The site on this BON domain-containing protein from Armatimonas posed a mixed chemical problem: charged lysines and arginines lay among aromatic and aliphatic side chains, across both strands and helices. The binder, an antibody Fv, had to accommodate both kinds of surface. All structures and binding effects here were computed, so they are plausible estimates and not measurements.

Target sequence: MEANKHLAQKSLAAKSIEEKLKNNRTLRDVRREMGKFCLDCTKITLSIRRGTLTIFGKFAPLSGNESIFSDELKALTRALQGMAEVDKVIFQ

Starting Fv: VH: QVQLVQSGAEVKKPGASVKVSCKASGYIFDLSHINWMRQAPGQGLEWMGWIFPLNGDTTYADKFQGRVTFTLDTSISTAYMELSRLRSDDTAVYYCAREYTPLNGVPLFDIWGQGTLVTVSS VL: DVVMTQSPLSLPVTLGQPASISCRSSQSLLDDEGINYLHWYLQKPGQSPQLLIYEVSNRFSGVPDRFSGSGSGTDFTLKISRVEAEDVGVYYCMQTHEEPPTFGQGTKLEIK

Here is the predicted structure of the unmutated complex.
């Protein structure tokens, strides 16, 4: 039936748009979470695809916080893994 | 230069265990997942799971759950795979591989160890 | 698990001639953003696998341009425009769309 075919096409397009909006919101949430840690994130690029968050680039310690850098990175990773839309975290 | 160097060949009897090492160099060990595969003689490749050195998280393929354990010694940038209760059909070359994801891309294995032959025979 | 089926399994080729390898998956490897999670590896005799092509058609660093890949969804093809002696080995397709990642059975390329 023509009406059902139109609704199916609209549903597929709507799901693709919803997925992109959800990914964009997730990446904003990730950036906000990064801001809670003593990490310089200015050279970080993010992508998310099917629940896999890829963090491209190098984190640096904030000035005066070099000694806690490893602990901050581990804590950030645990926080990101706890987000509903994040199943896996990859550093590149 | 990025490298994964594995331990040497092993001969084991059924029922024993084997532990294969995979030493990384030329990149930040903590930040990349290490995946393990095996290849039986004349056969294709089979994924066994991964370990994430940063926090020690692991995933094991269902087929190996309960028999395989991945561990680390981060002080020497080394991952280990231990397979227990060996059977003759565990005879294979075992590989470690670094997981890599291009920007805006999908996961793949870009650097592989040279392989470790494990022979299980009575 | 996603089943990957390669054909042919044995591929004897005359030096300088083209070669073509097919890979078919039991389910689509295409995501909502148009990316196919399909990669090709070459395992030369006595060596570990090495990455040739990722995401269907992207040549990995150092791979000659005589290698090309195509396809989408469930049907994929690796082509070698002119086979050289150094191309001998076993070719594998691999998918990373679903866990576990799975490989094809391999295609053994030989010079006849």

Binder residues carry the prefix H: (heavy chain) or L: (light chain), and target residues have none. Numbering is sequential along each chain and follows no antibody scheme. Each mutant was compared with the parent sequence, meaning the best design up to that point.

## Mutant 1: H:T101V

Checked in silico, H:T101V looked like a large upgrade. In CDR-H3, both threonine and valine rested against the target strand residues T54 and I90. Valine has a similar shape with a methyl in place of the hydroxyl, which probably avoided the cost of burying a polar group. The replacement was carried forward.

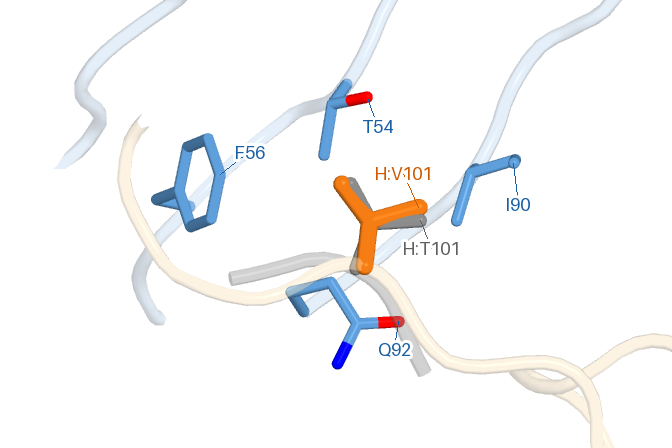
H:T101V near target T54, F56, I90 and Q92, with the old side chain gray, the new one orange and target residues blue. Throughout, dashed lines are the polar contacts of just the one model drawn; a bond that most other predictions lack is treated as absent in the text.

## Mutant 2: H:W50Y

The H:W50Y mutant was predicted to bind about as well as the parent sequence. Either ring at this CDR-H2 position lay against K88, suggesting that the smaller aromatic face was enough for the lysine. Tryptophan was retained.

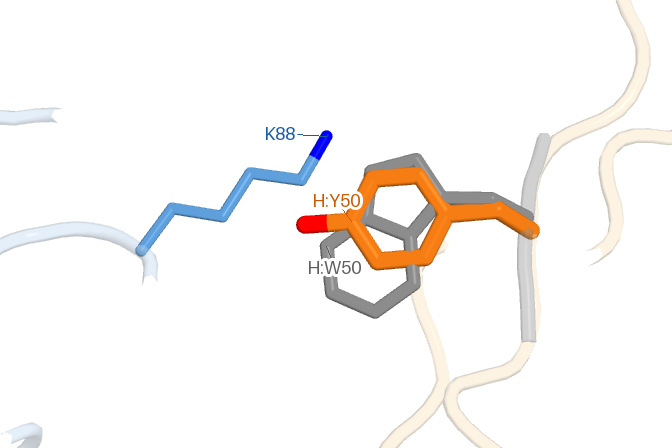
H:W50Y beside target K88.

## Mutant 3: H:P107D

The computed consequence of H:P107D was greatly weakened binding. The CDR-H3 proline had only grazed I90, and the mutant could not be placed reliably on the target. Proline may have held the loop in shape, or a charge may have been unwelcome near I90, but contacts could not settle this.

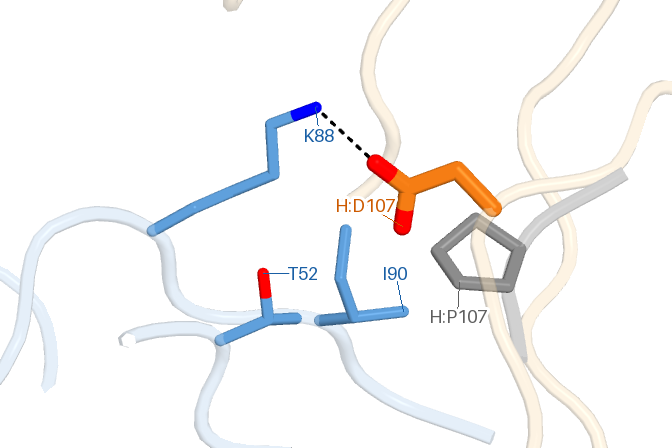
H:P107D with target T52, K88 and I90.

## Mutant 4: L:E33V

If L:E33V were made, binding would be expected to suffer. The CDR-L1 glutamate formed a salt bridge with R49, whereas valine made no lasting contact with the target. A short, nonpolar side chain presumably had neither the reach nor the charge to engage the arginine.

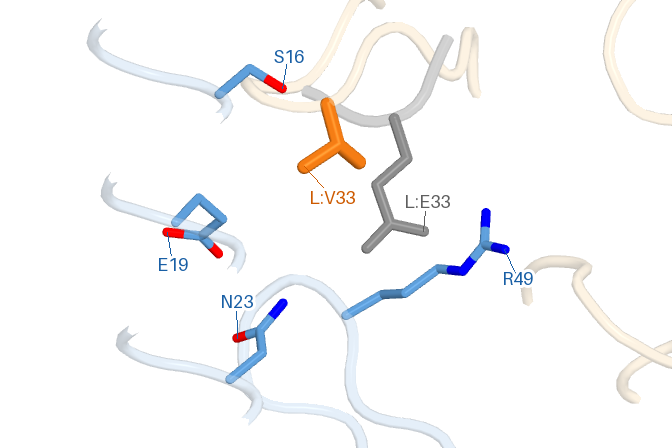
L:E33V with target S16, E19, N23 and R49.

## Mutant 5: L:D31E

For L:D31E, the modelled verdict was destabilizing for binding. The CDR-L1 aspartate formed a salt bridge with R49, which glutamate hardly contacted. The extra methylene probably put the same charge in a less useful place. A close approach between the like charges of L:D32 and target E19 also disappeared, evidently without making up for the loss.

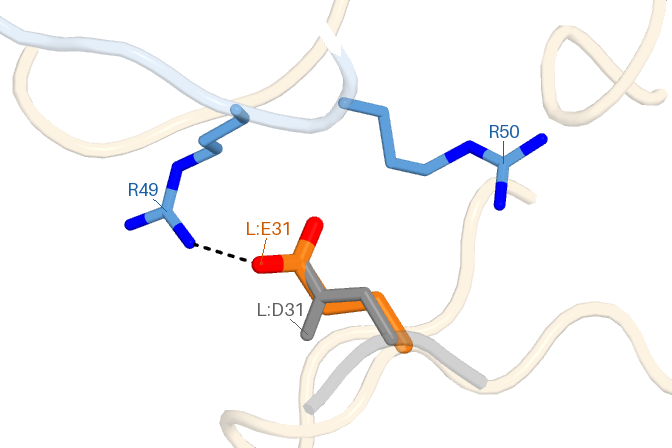
L:D31E beside target R49 and R50.

## Mutant 6: L:H97F

In the computed comparison, L:H97F looked like an upgrade. The CDR-L3 histidine lay against the target loop residue R50 and hydrogen-bonded to it through both backbone and side chain. Phenylalanine gave up the side-chain bond and kept the rest. Its larger ring may have offered a better face to the arginine, whose flat cationic group often associates with aromatics. The replacement entered the parent sequence.

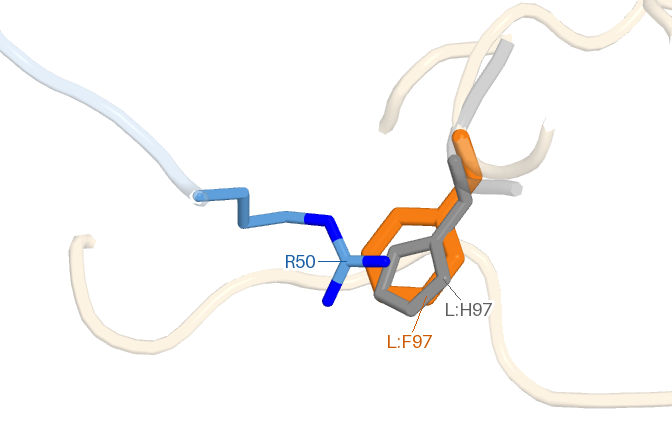
L:H97F beside target R50.

## Mutant 7: L:F97L

The L:F97L mutant was predicted to bind the target worse. Leucine still touched R50, but the backbone hydrogen bond seen with phenylalanine was gone. Hydrophobicity alone therefore seemed insufficient, and a flat ring may have helped to seat the arginine against the loop.

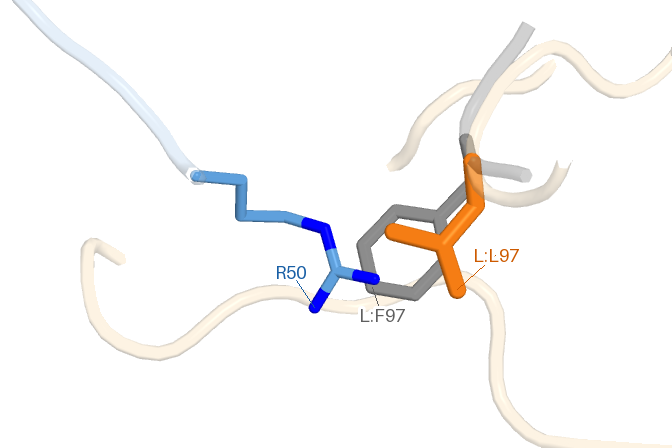
L:F97L next to target R50.

## Mutant 8: H:H33Q

The modelled consequence of H:H33Q was weakened binding. Glutamine preserved the CDR-H1 histidine's contact with K88 and added a hydrogen bond to the backbone of V89, so the contacts did not explain the decline. Ordering and desolvating a flexible amide may have cost more than the bond returned.

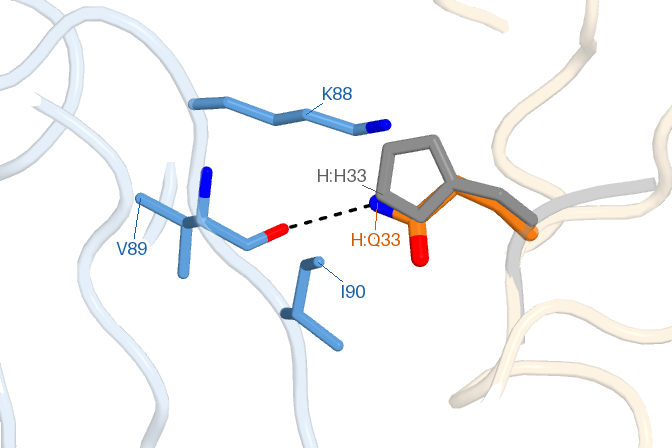
H:H33Q with target K88, V89 and I90.

## Mutant 9: L:D31W

With L:D31W, binding would be expected to stay about the same. The salt bridge to R49 gave way to tryptophan packing against E19, R49 and R50. Elsewhere, H:G105 gained a backbone hydrogen bond to R49, and L:I35 settled against that arginine. These gains plausibly balanced the lost charge pair, as nothing had with glutamate. Aspartate stayed in the parent sequence.

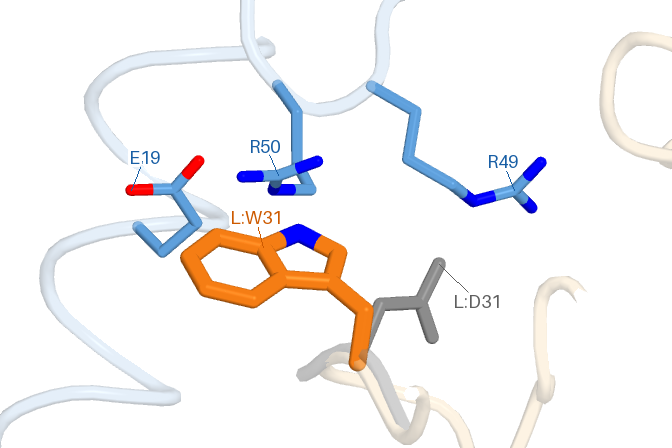
L:D31W with target E19, R49 and R50.

## Mutant 10: H:D57Y

The prediction for H:D57Y was strongly destabilizing for binding. In the parent sequence, this CDR-H2 aspartate made a salt bridge with R78 and a hydrogen bond with Q81, both on a target helix. Tyrosine merely leaned on Q81. Lost polar interactions were a likely cause, although the ring's bulk may also have mattered.

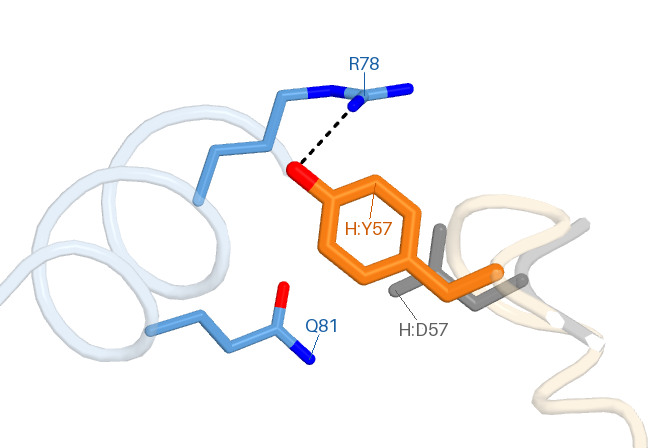
H:D57Y beside target R78 and Q81.

## Mutant 11: L:Y37Q

Tested in silico, L:Y37Q looked like a large downgrade. The CDR-L1 tyrosine had rested against R50, and with glutamine no trustworthy bound arrangement emerged. The ring may have supported the arginine in a way that a flexible amide could not, though there were no new contacts to confirm it.

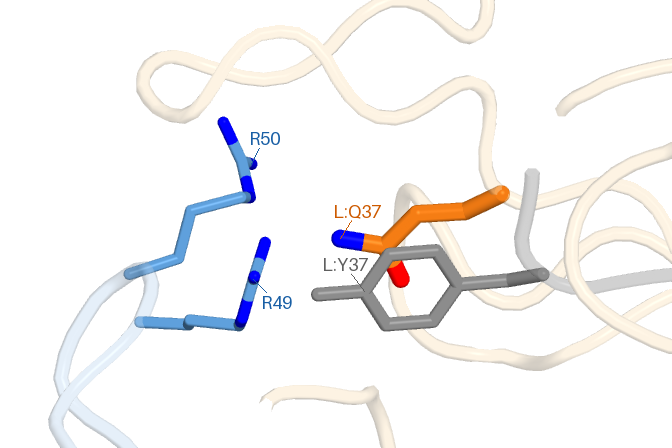
L:Y37Q with target R49 and R50.

## Mutant 12: H:F52Y

The H:F52Y mutant was computed to bind less well. Phenylalanine in CDR-H2 packed against target F91, while tyrosine lost that contact and hydrogen-bonded to the V89 backbone. Satisfying the hydroxyl probably drew the ring away from a more valuable nonpolar contact.

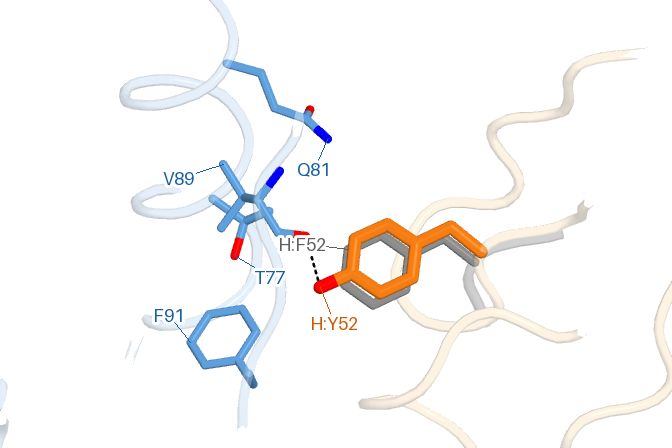
H:F52Y among target T77, Q81, V89 and F91.

## Mutant 13: L:F97Y

The predicted consequence of L:F97Y was preserved binding. Tyrosine kept the packing and backbone hydrogen bond with R50 and added a side-chain hydrogen bond. Taken with histidine and leucine, this suggested that a six-membered aromatic ring mattered more than the extra bond. Phenylalanine was kept.

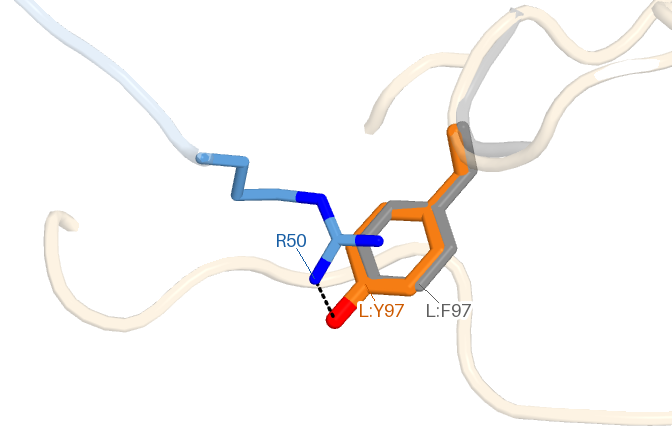
L:F97Y beside target R50.

## Mutant 14: H:P102V

If H:P102V were made, binding would be expected to fall sharply. This CDR-H3 proline made only glancing contact with F56, yet the mutant's position on the target was left uncertain. So slight a contact could hardly explain the result, and a role in restraining the loop backbone seemed more likely.

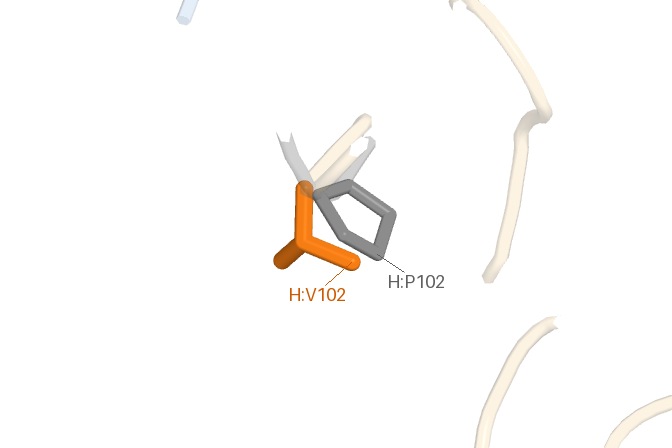
H:P102V, with no target residue near enough to be drawn.

## Mutant 15: L:I35D

For L:I35D, the computed verdict was neutral for binding. The CDR-L1 isoleucine had only brushed R49, and aspartate formed a salt bridge with it. However, L:E33 lost its own bridge and simply lay against the arginine, so R49 appeared to have traded one acidic partner for another. Isoleucine was retained.

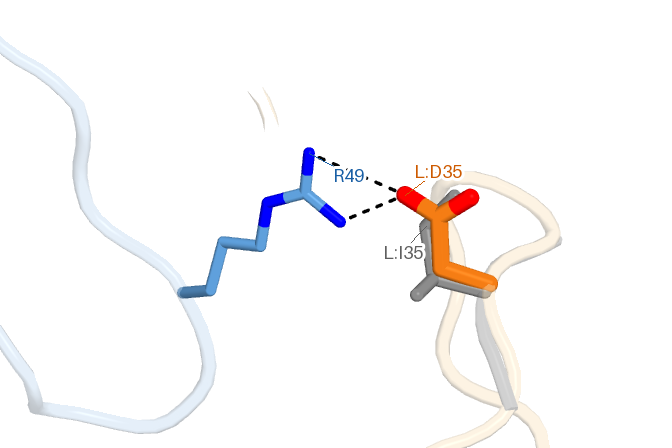
L:I35D beside target R49.

## Mutant 16: H:N55L

When modelled, H:N55L looked like an upgrade. In the parent sequence, this CDR-H2 asparagine touched R78, whereas leucine spanned K74, T77 and R78 on the helix. H:F52 also gained contact with T77. Leucine probably suited the threonine methyl and the hydrocarbon stems of the lysine and arginine. The replacement was carried forward.

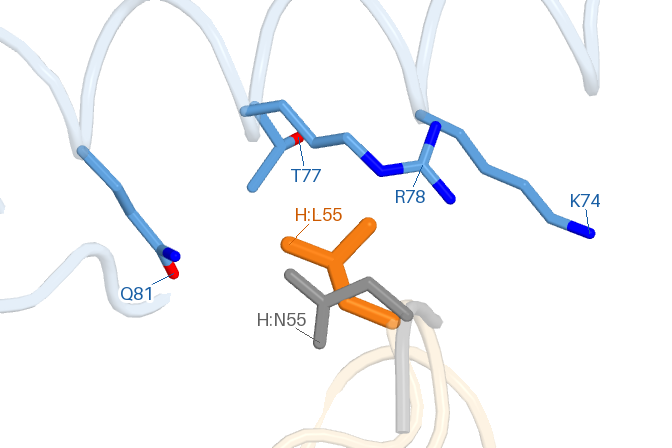
H:N55L with target K74, T77, R78 and Q81.

## The resulting design

The best design combined H:T101V, L:H97F and H:N55L. It was predicted to bind far better than the starting Fv, and its interface was modelled with confidence.

Final Fv: VH: QVQLVQSGAEVKKPGASVKVSCKASGYIFDLSHINWMRQAPGQGLEWMGWIFPLLGDTTYADKFQGRVTFTLDTSISTAYMELSRLRSDDTAVYYCAREYVPLNGVPLFDIWGQGTLVTVSS VL: DVVMTQSPLSLPVTLGQPASISCRSSQSLLDDEGINYLHWYLQKPGQSPQLLIYEVSNRFSGVPDRFSGSGSGTDFTLKISRVEAEDVGVYYCMQTFEEPPTFGQGTKLEIK

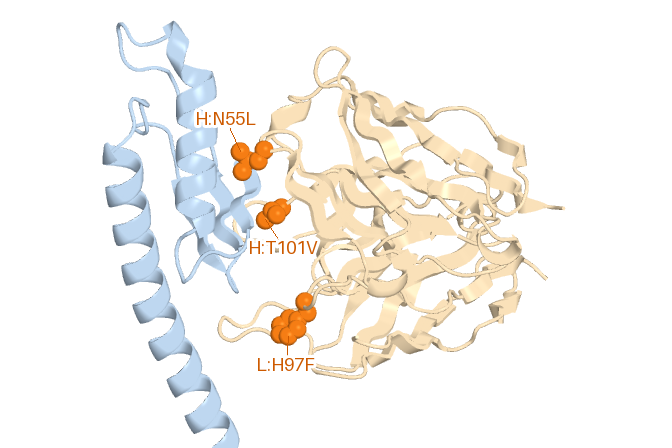
The whole final complex, with the target pale blue, the binder pale orange and side chains that differ from the start as orange spheres.

## What the target wanted from a binder

Over the strands and the adjoining helix, the predictions favored nonpolar side chains: valine at H:101 against T54 and I90, phenylalanine at H:52 against F91, and leucine at H:55 along K74, T77 and R78. Beside K88, they preferred histidine to glutamine at H:33 and accepted tryptophan or tyrosine at H:50. The salt bridge from H:E99 to K88 and the packing of H:L31, H:L54 and H:L103 were present in both the starting and final designs, but those positions were never varied.

Around R49 and R50, the predictions favored acids and aromatic rings. R49 was well served by glutamate at L:33 and aspartate at L:31, though tryptophan could stand in for the latter. R50 was best matched by tyrosine at L:37 and phenylalanine or tyrosine at L:97, alongside an untested salt bridge from L:E98.

The predictions argued against replacing the prolines at H:102 and H:107, removing the rings beside R50, or lengthening the acid at L:31. They also strongly preferred aspartate to tyrosine at H:57, even though that aspartate was no longer among the contacts in the final complex. New polar contacts alone were a poor guide: hydrogen bonds to the V89 backbone came with weaker predicted binding, and another acid beside R49 brought no gain.